The target was a transcriptional regulator of the XRE family, or possibly one domain of it. Its binding site was mostly helical, bringing together the N-terminal helix, a central loop and helix, and a helix near the C-terminus.

Target sequence: MLNQALKLTRQFHRMSQAALAEKLSISKSYLSELESGKKIPTIDILERYSATFKVPTSSFLIFSENIATGETAFKPAKKALRIMEWIAESADEEN

The starting design was an 89-residue minibinder with three helices: SNLREDIRVVKRLIKIEERIIDFIEEIARRREEGEDELTEKEEEAIEVLLEFYGQKDFDGLVGQLPHIKEFLDFLRFMLRDLEEELENQ

Predicted structure:
């Protein structure tokens, strides 16, 4: 799911793979592999996406159900998601 | 194979982002009216959001609203794409 989110983020912003690869300082072929799911992005790469699109790195990590790479921030992202769900439930209770 | 699960996840994220926006806007509205007191739950929620969005204070969170709203628009775009993909199966 992360690879699809990366691809759709680029498409949502109407960028070519070549244009985004240049902004991220990676090769076009590497970007294509990230978007197809052939390669998993490192945290450094996700931070470049975050800076480019103004989306927290943890927001991209939520799309990865199980980021078991050595560079994953899965536990912090999962913890943050649980607390945000609690916020959503608390807002419903205030009614 | 799990297109339905992906749709479910994105729908859940949309609901969460909508609630975050509503929460920040409600607290901002109360502060503009002079109502500065927060419940313990509201204080905890703000602390989590500050860390998540990398902001120092609540005014910083308000400054993030345009970016959070853009991310919500992206999630809706993603949902439409996934639903169209499901229809084509």
């Amino acid at each position: 799911m992360l690879n699809q989110a990366l691809k759709l983020t680029r498409q949502f912003h109407r960028m070519s793979q070549a244009a985004l690869a240049e902004k991220l300082s990676i090769s076009k072929s590497y970007l294509s592999e990230l978007e197809s799911g052939k390669k998993i992005p490192t945290i450094d790469i996700l931070e470049r996406y975050s800076a480019t699109f103004k989306v927290p790195t943890s927001s991209f990590l939520i799309f990865s159900e199980n980021i078991a790479t050595g560079e994953t921030a899965f536990k912090p992202a999962k913890k943050a998601l649980r607390i945000m769900e609690w916020i959503a439930e608390s807002a419903d209770e205030e009614n | 194979s799990n297109l339905r699960e992906d749709i479910r996840v994105v729908k859940r994220l949309i609901k969460i982002e909508e609630r975050i926006i509503d929460f920040i806007e409600e607290i901002a509205r109360r502060r503009e009216e002079g109502e500065d007191e927060l419940t313990e739950k509201e204080e905890e929620a703000i602390e989590v959001l500050l860390e998540f969005y990398g902001q120092k204070d609540f005014d910083g969170l308000v400054g993030q609203l345009p970016h959070i709203k853009e991310f919500l628009d992206f999630l809706r775009f993603m949902l439409r794409d996934l639903e169209e993909e499901l229809e084509n199966q």

Binder helix 1 ran from target M1 past F63 and M84, and made salt bridges to target E85 and D92. Helix 2 lay against target P56 and the C-terminal helix, while helix 3 covered target L8, F12 and F63. All structures and changes in binding described here were computed, not measured. Each mutant was built on the baseline, the best design up to that point, and compared with it.

The first mutant, Y53F, greatly reduced predicted binding. Binder Y53, in helix 2, had rested against target P56, but with phenylalanine there the complex could not be modelled reliably. Only a hydroxyl group had been removed, and the tyrosine's packing contact did not explain so large an effect.

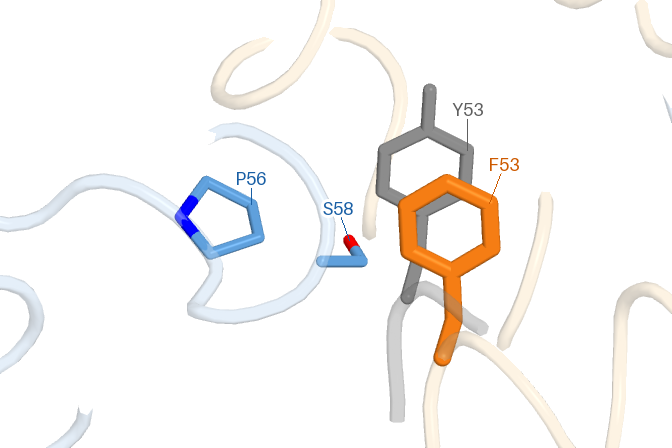
Binder edit Y53F near target P56 and S58, with the old side chain in gray, the new one in orange and target residues in blue. The close-ups each come from a single predicted structure, whose polar contacts are dashed; the text follows the consensus of the predictions, so the two can differ.

With V9N/E17K/R19K/E70K, computed binding fell sharply, and no dependable binding arrangement emerged. Binder V9 had contacted target M1, and binder R19 had lain against target A88 while pairing with D92. The two glutamates had made little or no contact. Lysine may have reached the aspartate less well than arginine, or the two charge reversals may have been harmful, but these effects could not be separated.

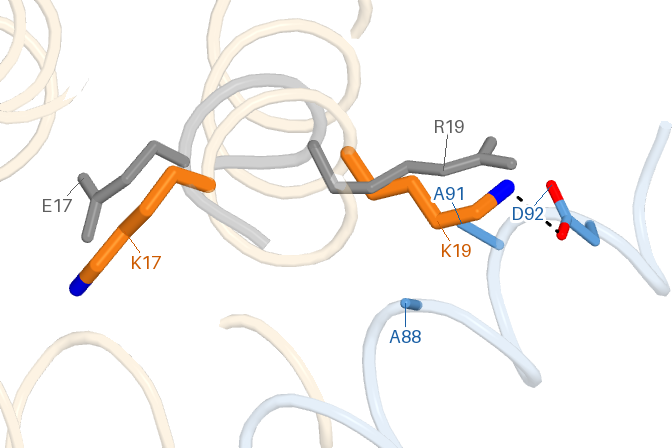
Binder edits R19K and E17K, shown with target A88, A91 and D92.

L82F, in helix 3, was predicted to be strongly advantageous. The leucine had only grazed target Q4, whereas the phenylalanine packed against target M1, Q4 and L8. Its larger, flat ring probably covered a surface that leucine could not reach. Elsewhere, binder K41 gained a hydrogen bond to target S90. This mutant became the baseline.

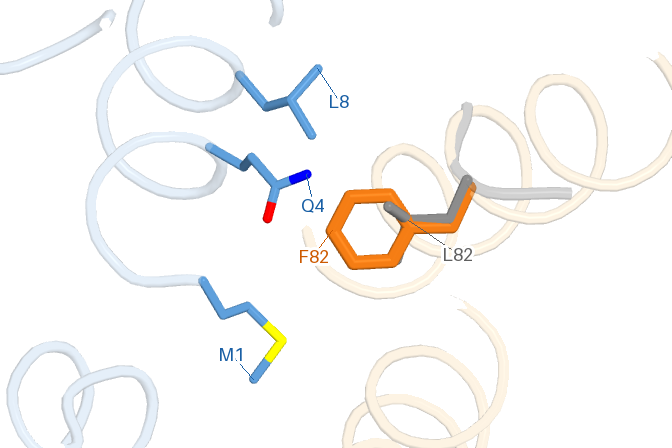
Binder edit L82F beside target M1, Q4 and L8.

E33A left predicted binding essentially unchanged and was not kept. Neither side chain at this helix 1 position made steady contact with the target, which probably explained the tolerance. Farther away, binder F23 gained contact with target I87, and the hydrogen bond from binder K41 disappeared.

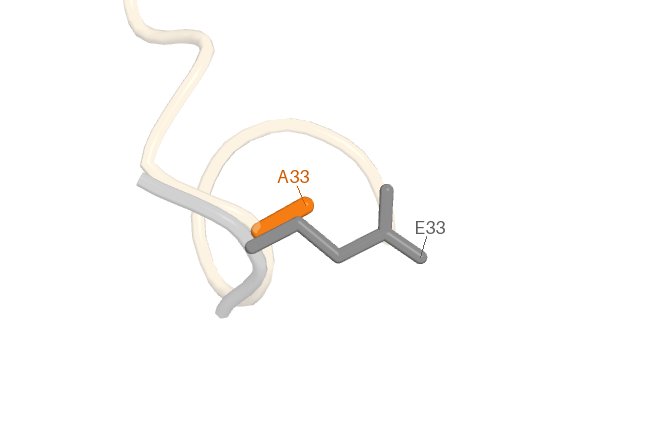
Binder edit E33A, with no target residue near enough to be drawn.

D6N was predicted to be tolerated, with no clear gain, so the baseline stood. Like the aspartate in helix 1, the asparagine lay against target M1, and it added a hydrogen bond to target Q4, while binder K41 lost its bond to target S90. The negative charge therefore seemed dispensable as long as size and polarity were preserved.

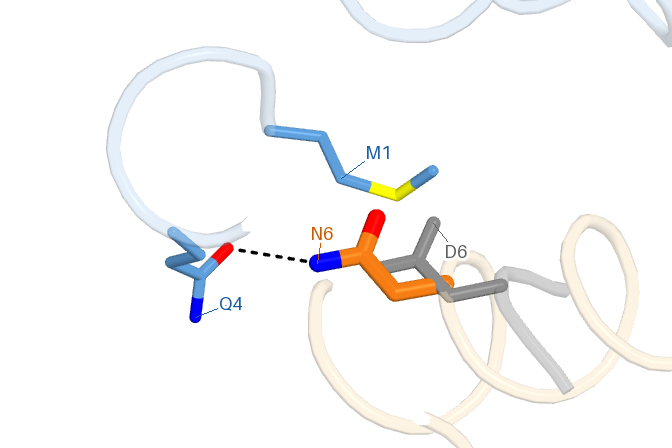
Binder edit D6N next to target M1 and Q4.

Computed binding went far down with F52L/D81A. Binder F52, in helix 2, had spanned target P56, S58, A80 and M84, but leucine retained only P56. Alanine at binder position 81 still touched target L8, and the binder K41 hydrogen bond was again absent. Losing a ring that bridged two target segments was the likeliest cause, although neither edit was tested alone.

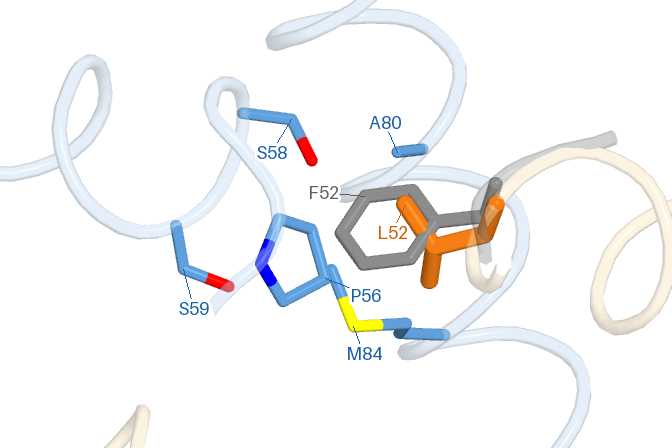
Binder edit F52L among target P56, S58, S59, A80 and M84.

D6L was predicted to be severely damaging. The aspartate had contacted target M1, whereas the leucine mutant could not be placed on the target with confidence. Since asparagine had been tolerated, the greater bulk or lost polarity was a more plausible cause than the lost charge.

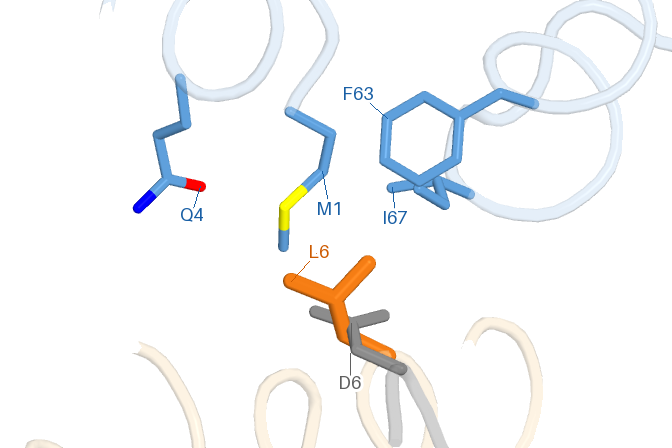
Binder edit D6L, shown with target M1, Q4, F63 and I67.

For F52L/M78L, predicted binding was greatly reduced, and the model gave no reliable complex. Besides removing the helix 2 ring, this mutant altered binder M78, which had fitted among target M1, A5, L8 and F63. Branched leucine may have suited that space less well than flexible methionine, but F52L could have accounted for the loss by itself.

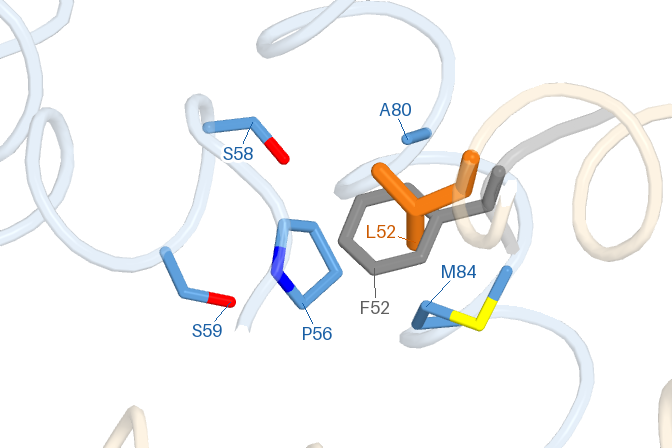
Binder edit F52L, with target P56, S58, S59, A80 and M84 drawn.

I16Y/L49M/F71N/D73I sent computed binding steeply down and left the binder's placement uncertain. In the baseline, binder I16 had contacted target M84 and E85, binder L49 had brushed target M84, and binder D73 had met target F12. Binder F71 had covered target V55, S59 and F63. A small polar asparagine seemed a poor match for that largely nonpolar patch, though any of the four edits could have contributed.

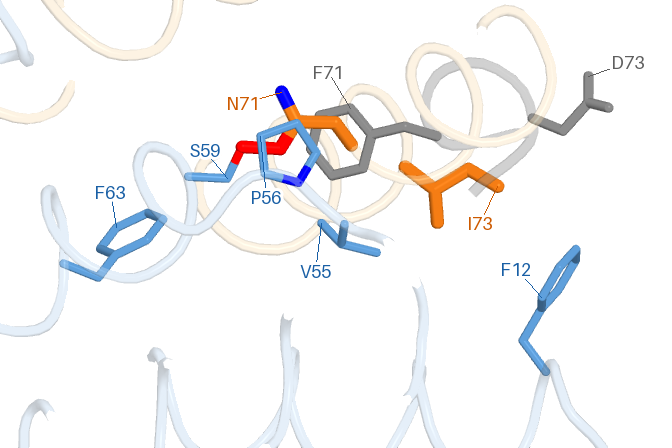
Binder edits F71N and D73I, shown with target F12, V55, P56, S59 and F63.

D6G reduced predicted binding, although less than D6L had. Glycine kept only a trace of the aspartate's contact with target M1, and the binder K41 hydrogen bond was lost. Glycine also tends to destabilize helices. Together, the three substitutions suggested that binder position 6 needed a short polar side chain.

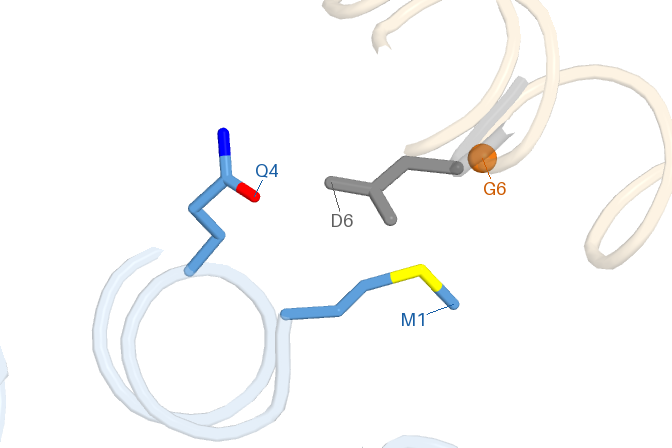
Binder edit D6G near target M1 and Q4.

With Q55V/D81E, computed binding went up. Binder position 55, in a loop, made no steady target contact before or after, and glutamate at binder position 81 lay against target L8 as aspartate had. Binder A45 gained contact with target W86, while binder K41 lost its hydrogen bond. The contacts offered no clear explanation, although glutamate's greater helix propensity may have helped. Both edits joined L82F in the baseline.

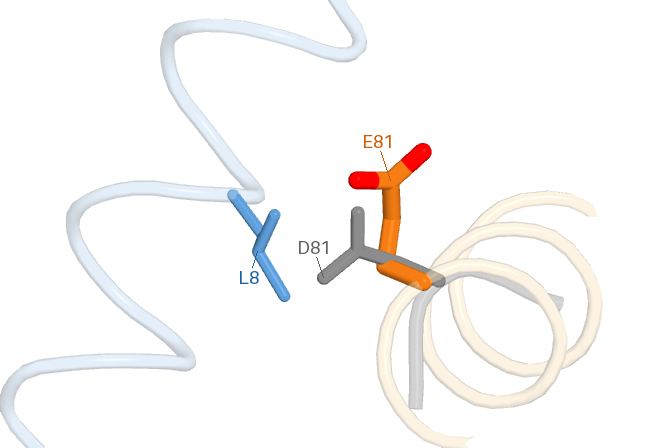
Binder edit D81E beside target L8.

L13F/K41R/F74V/F82Y was predicted to be damaging. Several contacts were added: binder F13 reached target M84, binder R41 formed a salt bridge with target E89, and binder Y82 hydrogen bonded to target Q4. However, binder F74 had touched target L8, T9, F12 and F63, and valine kept only T9 and F12. Among other shifts, binder L49 and F52 lost target I87 and P56, respectively. The lost hydrophobic packing may have outweighed the new interactions.

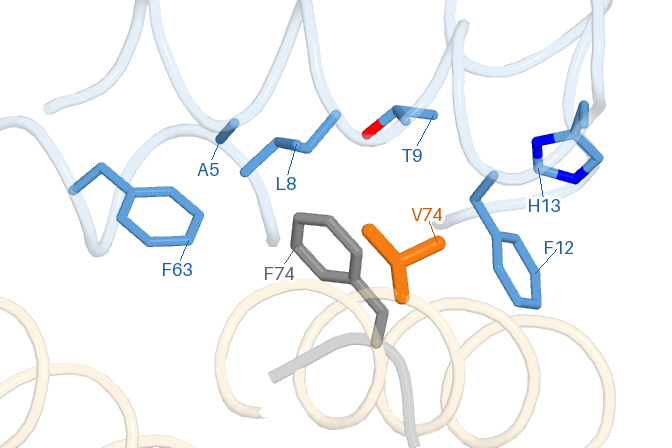
Binder edit F74V among target A5, L8, T9, F12, H13 and F63.

Predicted binding dropped sharply for A45Y/Y53L/D73M/L75R, which yielded no trustworthy complex. All four original residues had touched the target: A45 at target W86 and I87, Y53 at target P56, D73 at target F12, and L75 at target F63. Crowding by the new tyrosine and burial of the arginine's charge were both plausible causes, as was the loss of binder Y53, already a sensitive position.

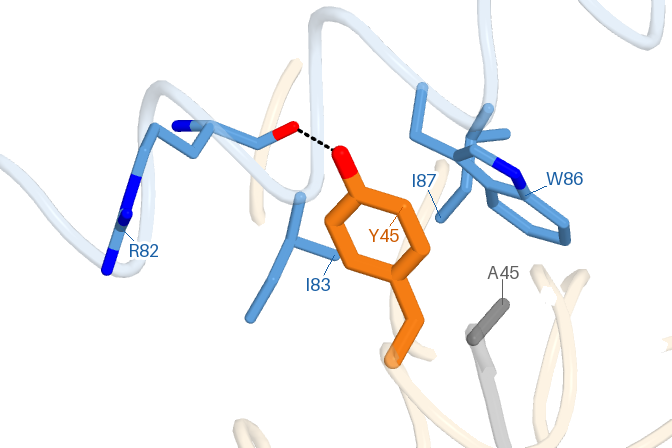
Binder edit A45Y, shown with target R82, I83, W86 and I87.

I16L/E70Y was predicted to be highly damaging, with no well-defined bound arrangement. Binder I16 had packed against target M84 and E85, whereas binder E70 had only skimmed target F12, H13 and F53. Leucine's different branching or tyrosine's bulk might have spoiled the fit, but the pair did not distinguish between them.

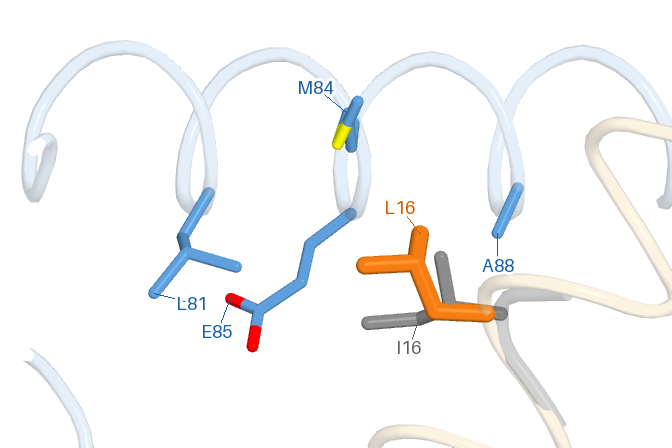
Binder edit I16L near target L81, M84, E85 and A88.

Computed binding also went far down with I16H/R19Y. The histidine kept contact with target E85 but lost M84. The tyrosine lay against target A88 and A91 but could not replace the arginine's salt bridge to D92. Binder R12 lost its salt bridge to target E85 as well, and binder D73 and F74 each lost a contact. Helix 1 thus appeared to depend on both nonpolar packing and charge pairing.

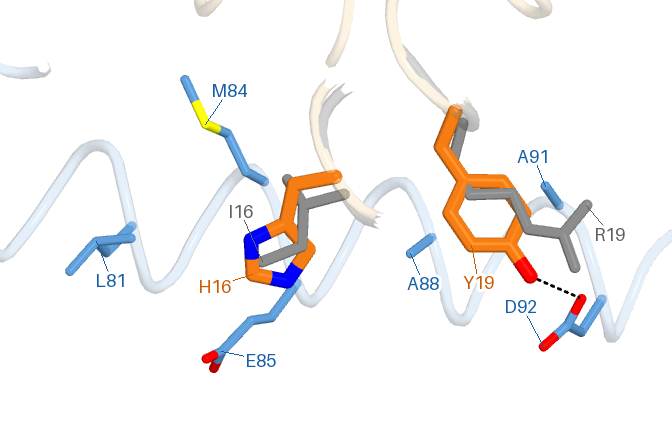
Binder edits R19Y and I16H, with target L81, M84, E85, A88, A91 and D92.

E17K/R19N/L49V/E70R greatly reduced predicted binding, and the binder had no reliable position on the target. Asparagine removed the charge that had paired with target D92, and valine shortened a side chain that had reached target I87. Either could have mattered, as could the charge reversals at two binder positions that had made only marginal contact.

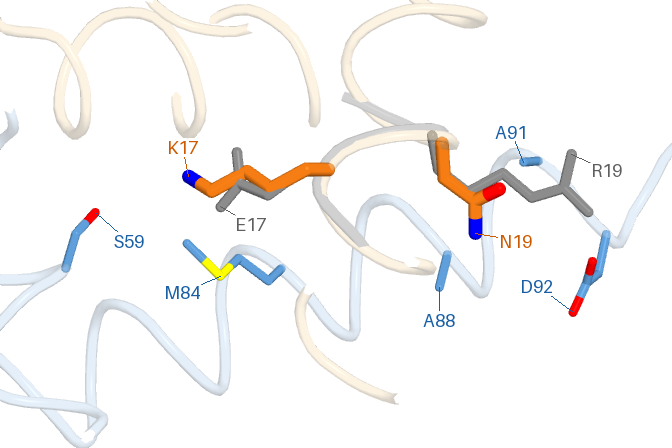
Binder edits R19N and E17K, shown with target S59, M84, A88, A91 and D92.

V9S/I20L/E42L/F71W improved predicted binding. Binder W71 kept the phenylalanine's contacts with target V55, S59 and F63 and added F60. Binder L42 packed against target W86, replacing a glutamate that had sat near the like charge of target E94. Binder L20 preserved contact with target M84, while binder S9 nearly lost target M1. Helix 2 also traded contacts with target I87 for K79, A80 and M84. The larger ring and the relief of repulsion were reasonable explanations, though no edit was isolated. All four were kept.

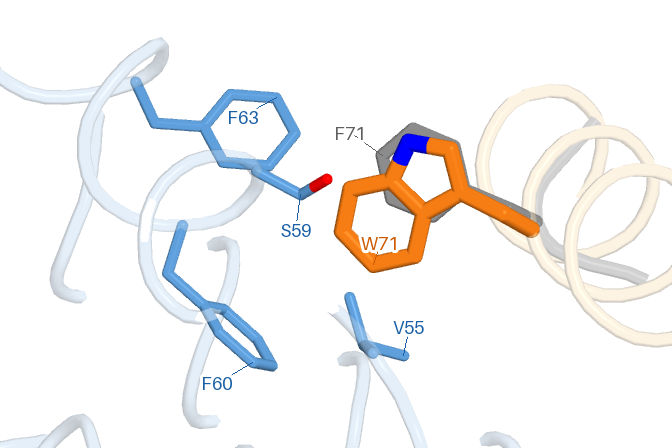
Binder edit F71W among target V55, S59, F60 and F63.

The best design overall therefore carried V9S/I20L/E42L/Q55V/F71W/D81E/L82F. Its interface was modelled with confidence, and its predicted binding was greatly improved over that of the starting design.

Final sequence: SNLREDIRSVKRLIKIEERLIDFIEEIARRREEGEDELTEKLEEAIEVLLEFYGVKDFDGLVGQLPHIKEWLDFLRFMLREFEEELENQ

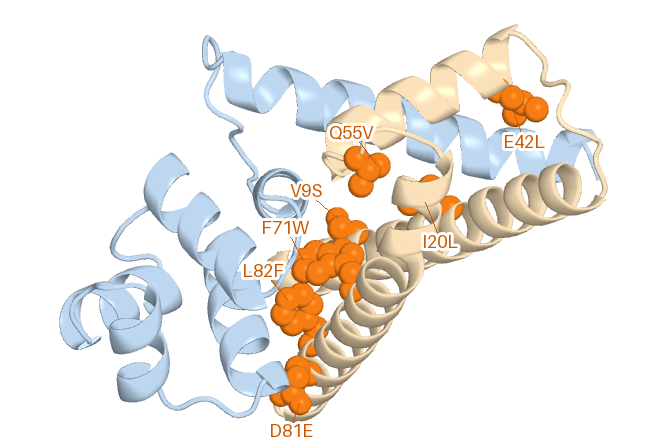
The whole final complex, with the target in pale blue, the binder in pale orange and side chains that differ from the start as orange spheres.

Against this target, the predictions favored a broad hydrophobic face rich in aromatic rings. On binder helix 3, W71, F74, L75, F77, M78 and F82 covered the surface around target L8, F12 and F63, with phenylalanine at position 82 the only gain traced to a single edit. On binder helix 2, they favored F52 and Y53 against target P56 and M84, and possibly a nonpolar residue at position 42 beside target W86. On binder helix 1, they favored a short polar residue at position 6, isoleucine at 16, and arginines at 12 and 19 opposite target E85 and D92.

The clearest changes to avoid were phenylalanine at binder position 53 and leucine or glycine at 6. Less directly, the combined edits argued against shrinking the binder's rings at 52, 71 or 74, replacing I16 or R19, or putting a charge at 75. Added polar contacts did not bring better predicted binding when established hydrophobic packing was lost alongside them.